Mutating a nanobody against a helix-turn-helix transcriptional regulator

The target is a helix-turn-helix transcriptional regulator from Pseudomonadota, and the sequence used here may be a single domain of it.

Target sequence: MHLSTSQTRALRDVMRLMADATDADALREQLALPMLDLMGADTYVSFVWNGTQQRFERVKSINISQDNLRAWDEHYRFVDPLTFPMMERRRPTVATQILRQPELMRTEFFNDFLQRDRMYWGVNVYAYAGDECVGDLRIWRQHHRGNFDSNEIEVLRMVEPALAAALARLRWQSHLAPPPAEDERAEDLLQRHARLSQREAEVAWLVACGCPDKLIAQRLSVGHPTVRFHLANAFRKFQTDNRAQLAARVQSVLDAHRRESGAAVRVQQPH

The binder is a nanobody (VHH) of 113 residues, numbered sequentially along its chain rather than by an antibody scheme.

Starting design: QVQLQESGGGLVQPGGSLRLSCAASGTSSIIPNMGWYRQAPGKERELVASITIGGVPVYAESVEGRFTISRDNVKNTLYLQMNSLKPEDTAMYYCRDMPRGSWGQGTQVTVSS

Computed backbone of the complex, before any changes:
């Protein structure tokens, strides 16, 4: 591996930022420019994965528009063929290791999202503490810069363990929490806590997520009257009069469980 | 916990076809990305194919053009159509909820003459 003088300085700056960091979100923001310098790249995006809600959140970015980030969150994340195959590799991954560039260029994801902000070549790092993804770096180049090579992957392999360690420490410090217990589905908790049937728990959870009855019926493969039947039963068992009250009671149960066990029970987003 | 149940494996001759299914239960949330993996004896599990909610697939080079991944979001079921099977496709095949990292029990595919 050979680093230029400027790359060596950028790497040193990145490592110092991680060593000195006192806040995870601030670190991910401060890493942006040094990481772009280190990688000879144009676009930086960093998210935190919320495993309970199954969403990426708390974005930090350079050279991608807020409109395009919103479009990703609302639509393109569902047709993103790269993120989860890259994420599961547990090592720095160039996008062309997942899809050849011509194949990627034929997708809606490339043409309507990536190209809008000139994201042509990409490499992602998903930092893990155990089985938990604690943050990511998504670093993209315009076409003229050429793809990332093995030297740049080696650089990221040097950075990735330090990033994971830093983000893991900062997450624990901010929460003052015991080690997390195994995650539990919200529906299973609701079924035990409020003596809901399985269907009643599924309906109550989807209501708390904001799902309309039509979508609930579709997801559970039942008719609208069946959804309303289970919802009425959930209202009775929670002693609530409407959907807003039910949603609040469901959240109260989840919050109480979180306080009692110290385990995260994530609210999952409907789509 | 998400529970995944694979089915459809079996013994076939080279050039034959099989269709694998994976039923997901224990969740009403949409799984953003699901995948098929395989593991031959003495080897690591490898990604065979993955698919997004919107139906965008990714294939391993070794199976591209022969295998087709699909999903039914209403039934919460993942499929793998396997055509032109080769002896090197012999493996235990696993379904995965990729974001959560959950695995099924697996279904055996054996390709031999």
């Amino acid at each position: 591996m050979h680093l230029s003088t400027s790359q060596t300085r950028a790497l040193r700056d990145v490592m110092r930022l991680m060593a000195d960091a006192t806040d995870a979100d601030a670190l991910r923001e401060q890493l942006a420019l040094p990481m772009l310098d280190l990688m000879g790249a144009d676009t930086y995006v960093s998210f935190v994965w919320n495993g309970t809600q199954q969403r990426f959140e708390r974005v930090k970015s350079i050279n991608i528009s807020q409109d395009n980030l919103r479009a990703w969150d609302e639509h393109y994340r569902f047709v993103d063929p790269l993120t989860f195959p890259m994420m599961e590799r547990r090592r720095p991954t160039v996008a062309t290791q997942i899809l050849r560039q011509p194949e990627l260029m034929r997708t809606e994801f490339f043409n309507d999202f990536l190209q809008r902000d000139r994201m042509y070549w990409g490499v992602n790092v998903y930092a893990y503490a155990g089985d938990e993804c604690v943050g990511d770096l998504r670093i993209w180049r315009q076409h003229h810069r050429g793809n990332f090579d093995s030297n740049e992957i080696e650089v990221l392999r040097m950075v990735e363990p330090a990033l994971a360690a830093a983000l893991a420490r900062l997450r624990w410090q901010s929460h003052l929490a015991p080690p997390p217990a195994e995650d539990e589905r919200a529906e299973d908790l609701l079924q035990r806590h409020a003596r809901l049937s399985q269907r009643e728990a599924e309906v109550a959870w989807l209501v708390a997520c904001g799902c309309p009855d039509k979508l609930i019926a579709q997801r559970l493969s039942v008719g609208h009257p069946t959804v309303r039947f289970h919802l009425a039963n959930a209202f009775r068992k929670f002693q609530t009069d409407n959907r807003a009250q039910l949603a609040a009671r469901v959240q109260s149960v989840l919050d109480a469980h979180r306080r009692e066990s110290g385990a995260a029970v994530r609210v999952q987003q409907p789509h | 916990q998400v529970q995944l149940q694979e089915s459809g494996g079996g013994l076939v001759q080279p050039g034959g076809s099989l269709r694998l299914s994976c039923a997901a239960s224990g969740t009403s949330s949409i799984i953003p990305n699901m995948g098929w993996y395989r593991q031959a004896p003495g080897k690591e599990r490898e990604l065979v194919a993955s698919i997004t909610i919107g139906g965008v697939p990714v294939y391993a080079e070794s199976v591209e053009g022969r295998f087709t991944i699909s999903r039914d979001n209403v039934k919460n079921t993942l499929y793998l159509q396997m055509n032109s099977l080769k002896p090197e496709d012999t493996a235990m095949y696993y379904c995965r909820d990729m974001p959560r990292g959950s695995w099924g029990q697996g279904t055996q595919v054996t390709v031999s003459s």

The site centres on a stretch of helix and loop from the target's Arg77 to Glu88, which includes Phe78, Val79, Pro81, Phe84 and Pro85. Around it lie the target's strand residues Trp49 and Gln54 and a segment containing Ile98, Arg100 and Glu103. In the starting design, CDR2 lies against the Phe78 to Pro81 part, while CDR1 and CDR3 meet at the target's Phe84.

Every structure and outcome here reflects how a prediction model sees the interface, and none is a laboratory measurement. Each variant is a single mutation of the best design so far and is compared with that design.

Variant 1. Put simply, Met98 to Phe is predicted to make the binder stick to the target less tightly. In CDR3, the methionine rests on the target's Phe84 and Pro85. The phenylalanine keeps Phe84 but trades Pro85 for Glu88. A flexible methionine can probably follow this surface more closely than a rigid ring, which ends up beside a charged group. Met98 stays.

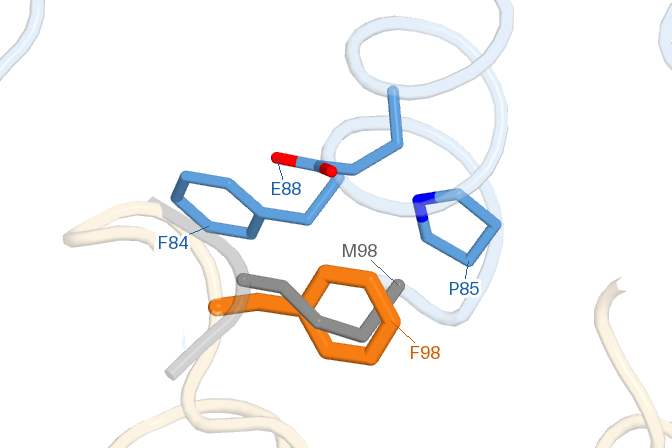
Met98 to Phe beside the target's Phe84, Pro85 and Glu88, with the old side chain in gray, the new one in orange and target residues in blue. Dashes in these pictures mark polar contacts in a single prediction; the text goes by what most predictions agree on, which may be fewer bonds.

Variant 2. If Gly26 is changed to Pro, the binder is expected to bind more strongly. Neither residue makes steady contact with the target from this CDR1 position, but the binder's nearby Ile30 now packs against the target's Phe78. Proline restricts the backbone far more than glycine does, so it may hold the loop in a shape that suits the site. Pro26 is carried forward.

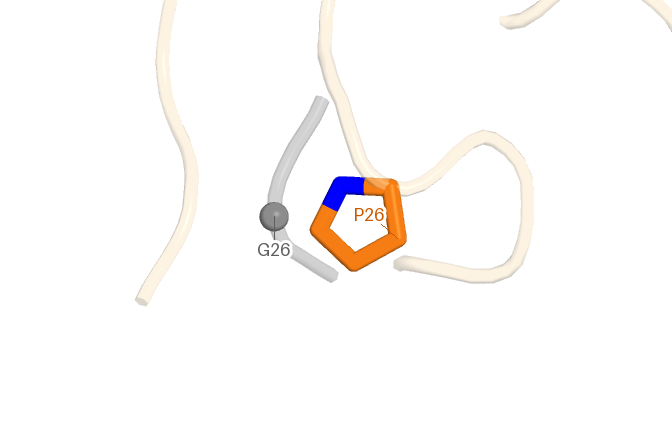
Gly26 to Pro, with the old binder laid onto the new pose and no target residue close enough to be drawn.

Variant 3. Engineered into the best design so far, Pro32 to Gly loosens predicted binding. This CDR1 proline lies against the target's Phe78, whereas glycine has no lasting contact. The pose shifts, and the binder's Ile30 also comes off Phe78. The likely cost is the loss of both a nonpolar surface and a restraint on the loop. Pro32 is kept.

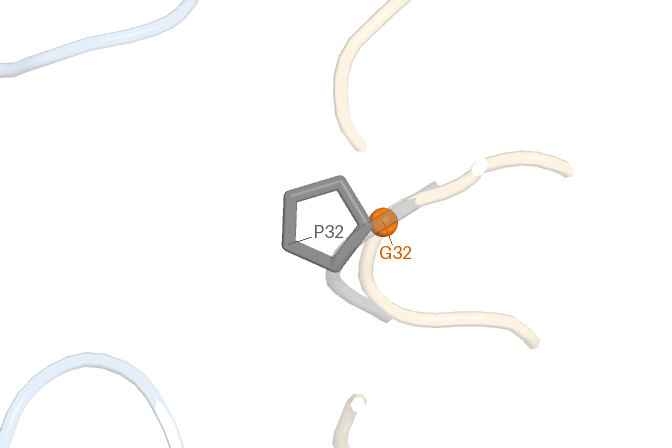
Pro32 to Gly, with the old binder laid onto the new pose and no target residue near enough to show.

Variant 4. Think of the binder's Arg100 to Ala as roughly neutral for predicted binding. The CDR3 arginine packs against the target's Gln54 and hydrogen-bonds to it through its backbone, while alanine only grazes the target's Glu88. The binder's Ile30 and Tyr37 lose their packing on Phe78 and Glu88, respectively. In exchange, its Thr52 gains a hydrogen bond to the Phe78 backbone, and its Val56 and Val58 settle on the target's Val79 and Pro81. These changes may cancel out, and the mutation is not adopted.

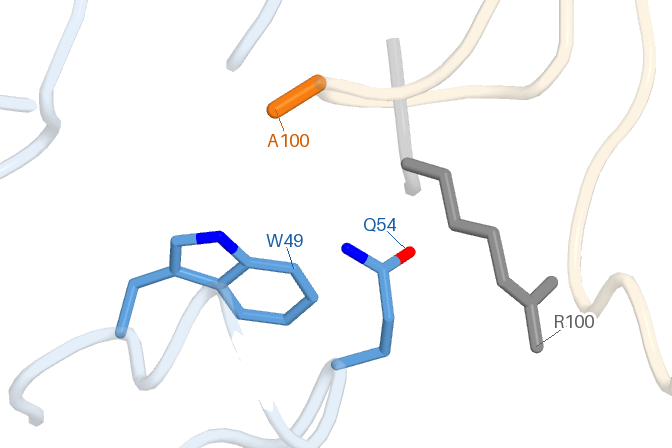
The binder's Arg100 to Ala, shown with the target's Trp49 and Gln54.

Variant 5. When introduced into this binder, Arg96 to Tyr has little effect on modelled binding. The CDR3 arginine forms a salt bridge with the target's Glu88, and tyrosine replaces it with simple packing. The binder's Pro32 moves from the target's Phe78 to Phe84, and its Ile30 leaves Phe78. Its Thr52 swaps packing on Pro81 for a hydrogen bond to the Phe78 backbone, and its Val56 reaches Val79. The salt bridge therefore seems replaceable, at least when other contacts adjust. With no gain from the change, Arg96 remains.

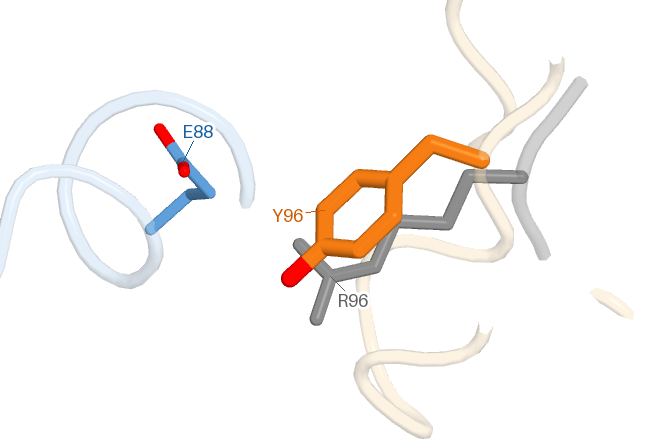
Arg96 to Tyr next to the target's Glu88.

Variant 6. In comparison to the best design so far, the binder carrying Gly54 to Pro shows about the same predicted affinity. The CDR2 glycine only brushes the target's Phe78 and Val79, and proline packs against Val79. However, the binder's Ile53 loses the target's Phe78, and its Pro99 loses Trp49. The added nonpolar contact plausibly just offsets these losses. Gly54 stays.

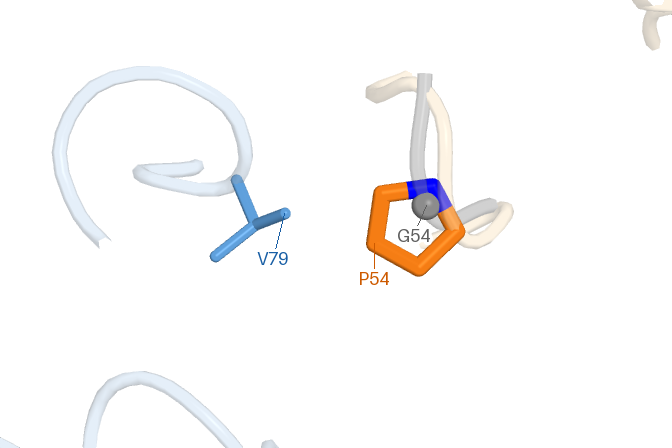
Gly54 to Pro near the target's Val79, with the old binder laid onto the new pose.

Variant 7. Put simply, Ile53 to Leu makes the binder stick more tightly in the prediction. Both side chains pack from CDR2 onto the target's Phe78, so the contacts alone do not explain the gain. Leucine is the same size as isoleucine but branches farther from the backbone, which may fit the aromatic ring better. Leu53 joins Pro26 in the best design so far.

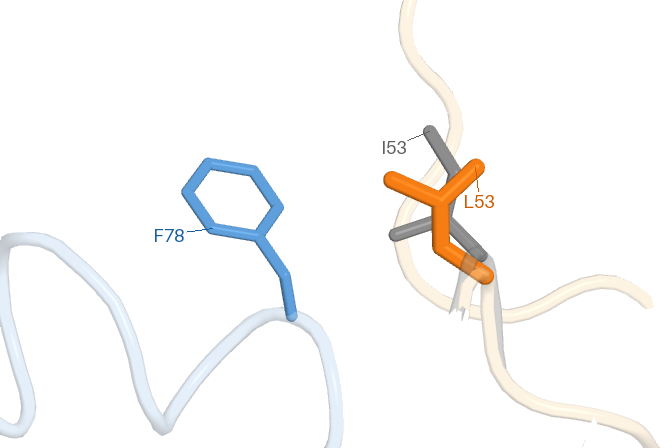
Ile53 to Leu against the target's Phe78.

Variant 8. If Thr52 is changed to Val, the binder is expected to bind about as strongly as before. Both residues sit in CDR2 against the target's Val79 and Pro81. Valine has nearly the shape of threonine, with a methyl in place of the hydroxyl, which suggests that shape matters more than polarity here in this design. Thr52 is retained.

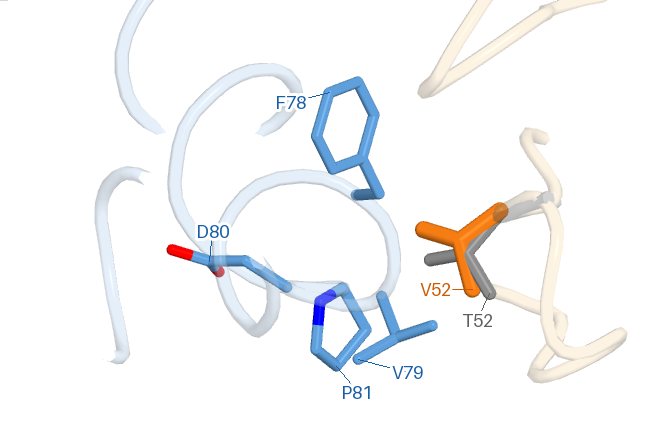
Thr52 to Val beside the target's Phe78, Val79, Asp80 and Pro81.

Variant 9. Engineered into the best design so far, Ser50 to Leu greatly loosens predicted binding. The small CDR2 serine makes only glancing contact with the target's Pro85. With leucine, the model finds no reliable placement for the binder, so there are no new contacts to interpret. One reasonable inference is that the space under Pro85 is too tight for a larger side chain. Ser50 stays.

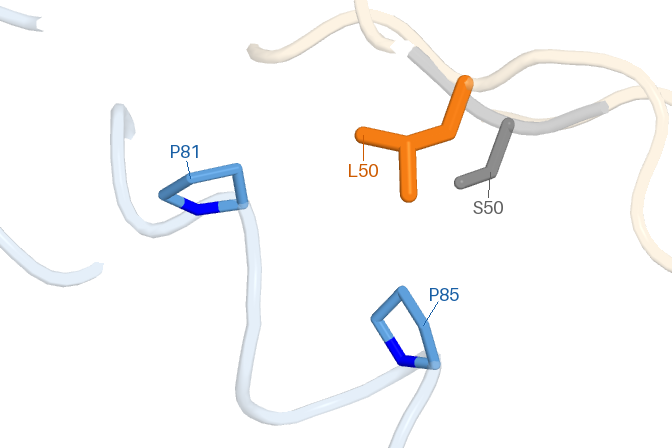
Ser50 to Leu, shown with the target's Pro81 and Pro85.

Variant 10. Think of Leu53 to Val as a downgrade to predicted binding. Valine still touches the target's Phe78, but over in CDR3 the binder's Pro99 loses its contact with Trp49. Valine is shorter than leucine and, like isoleucine, branches right next to the backbone. Since leucine fares better than both, its reach and later branching probably suit Phe78. Leu53 is kept.

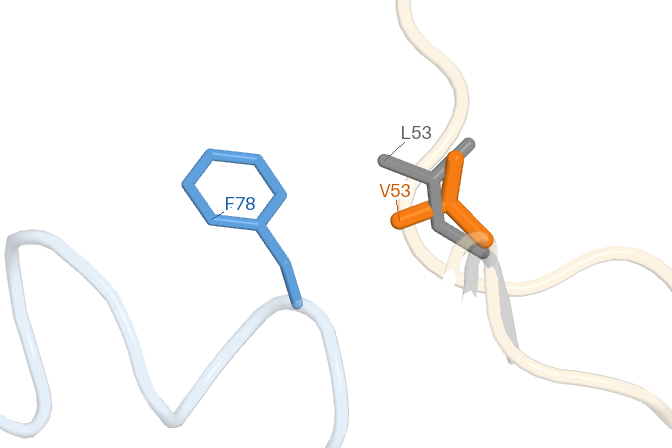
Leu53 to Val against the target's Phe78.

Variant 11. When introduced into this binder, Gly54 to Lys severely impairs modelled binding. Lysine packs on the target's Val79, which glycine scarcely reaches, but the pose shifts. The binder's Ile30 leaves the target's Phe78 for Arg219, and its Pro99 comes off Trp49. Proline is tolerated at this position, so the trouble probably lies in lysine's length or positive charge rather than in the loss of glycine. The mutation is dropped.

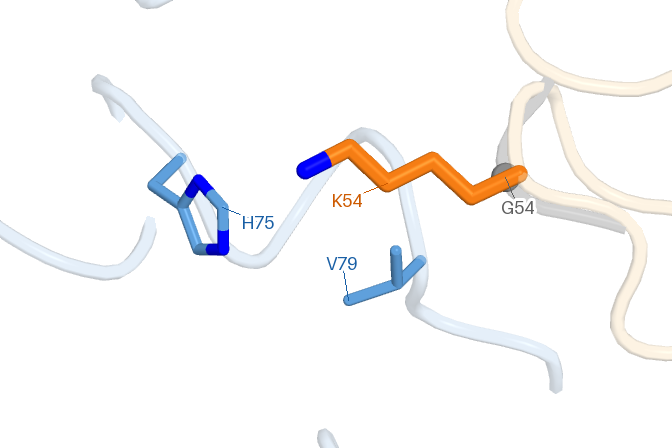
Gly54 to Lys near the target's His75 and Val79, with the old binder laid onto the new pose.

Variant 12. In comparison to the best design so far, the binder carrying Pro99 to Met shows a large loss of predicted affinity. The CDR3 proline packs against the target's Trp49 and Phe84. Methionine keeps both and adds the target's Gln54, so the contacts do not account for the loss. Proline may matter because it fixes the shape of this short loop while presenting a compact ring to the aromatic side chains. Pro99 remains.

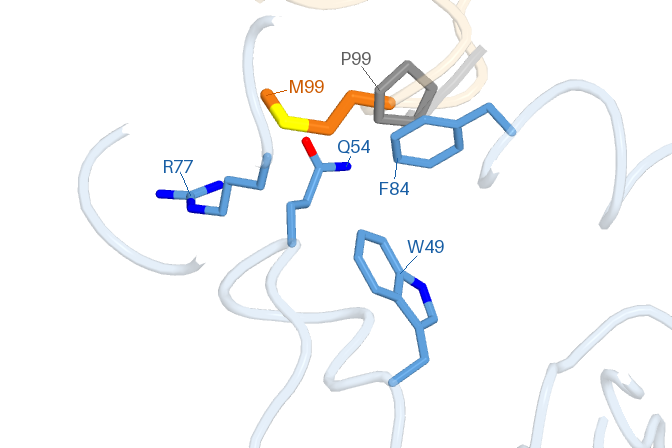
Pro99 to Met among the target's Trp49, Gln54, Arg77 and Phe84.

Variant 13. Put simply, Asn33 to His is predicted to make the binder stick more tightly. From CDR1, asparagine packs only on the target's Phe84, whereas histidine spans Pro81, Phe84 and Pro85. The pose shifts, with the binder's Thr52 hydrogen-bonding to the target's Phe78 backbone, its Val56 reaching Val79 and its Ile30 leaving Phe78. The flat imidazole likely covers this patch of proline and phenylalanine rings better than a small amide does. His33 is carried forward with Pro26 and Leu53.

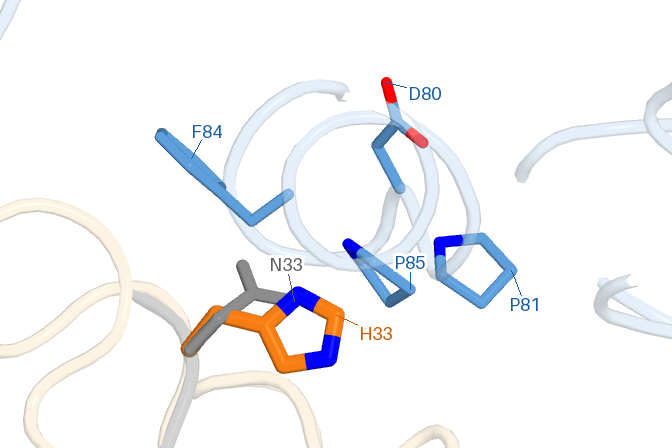
Asn33 to His beside the target's Asp80, Pro81, Phe84 and Pro85, with the old binder laid onto the new pose.

Variant 14. If Pro99 is changed to Gln, the binder is expected to bind less strongly. Glutamine keeps the packing on the target's Trp49 and Phe84 and adds a hydrogen bond to the backbone of its Gln54. Meanwhile, the binder's His33 leaves Pro81 and Pro85, packing on Phe78 and bonding to the Arg77 backbone instead. The binder's Leu47 picks up Pro85, and its Thr52 loses the bond to Phe78. As with methionine, a flexible side chain does worse despite reaching more of the target, which again points to proline's rigidity. Pro99 stays.

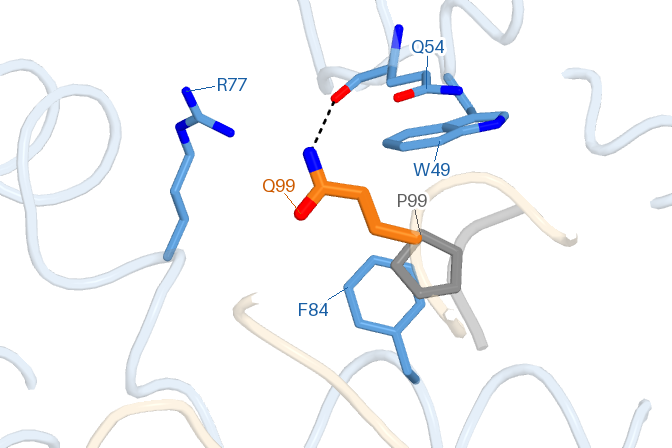
Pro99 to Gln among the target's Trp49, Gln54, Arg77 and Phe84.

Variant 15. Engineered into the best design so far, Gly54 to Asp roughly preserves predicted binding. By now the glycine makes a backbone-to-backbone hydrogen bond with the target's Phe78. Aspartate instead packs on Val79 and brings its negative charge near the target's Glu108. The pose shifts, and the binder's Thr52 loses its bond to Phe78 while its Val56 moves from Val79 to Thr107. The binder's Ile30 regains Phe78, and its His33 bonds to the Asp80 backbone, which may compensate. Gly54 is kept.

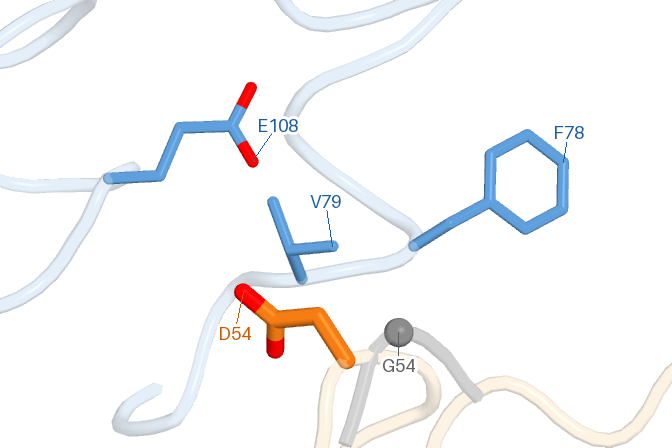
Gly54 to Asp with the target's Phe78, Val79 and Glu108, with the old and new side chains compared.

The best design overall is variant 13, which carries Gly26 to Pro, Ile53 to Leu and Asn33 to His. It is predicted to bind far better than the starting design, and the model is confident in its interface.

Final design: QVQLQESGGGLVQPGGSLRLSCAASPTSSIIPHMGWYRQAPGKERELVASITLGGVPVYAESVEGRFTISRDNVKNTLYLQMNSLKPEDTAMYYCRDMPRGSWGQGTQVTVSS

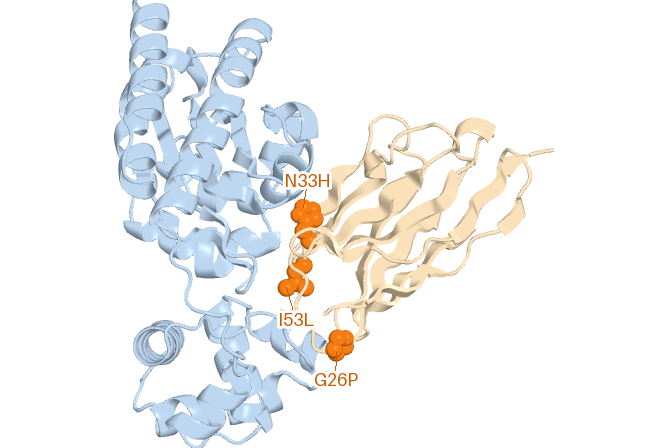
The whole final complex, with the target in pale blue, the binder in pale orange and the side chains that differ from the start as orange spheres.

For this target, the predictions favor close packing on its aromatic and proline rings. The target's Phe78 is best served by the binder's Pro32 and by leucine at 53, rather than isoleucine or valine. Its Pro81, Phe84 and Pro85 suit histidine at binder position 33, with a flexible methionine at 98 preferred to phenylalanine. Its Trp49 and Phe84 pair best with proline at 99, and proline at 26 appears to help without touching the target. Threonine or valine serves at 52 against the target's Val79 and Pro81, where the binder's Val56 also packs.

The polar contacts that were probed seem more forgiving: the binder's Arg96, opposite Glu88, can be tyrosine, and its Arg100, opposite Gln54, can be alanine, with little predicted change. The binder's Tyr37 hydrogen bond to Glu88 and its Glu64 salt bridge to the target's Arg100 are present in the final model, but neither residue is mutated here.

The predictions argue against replacing the binder's Pro32 or Pro99 with a flexible residue, even one that adds contacts. They also favor keeping position 50 small, since leucine there leaves no reliable pose. At position 54, glycine, proline and aspartate are all tolerated, while the long, positively charged lysine is one to avoid.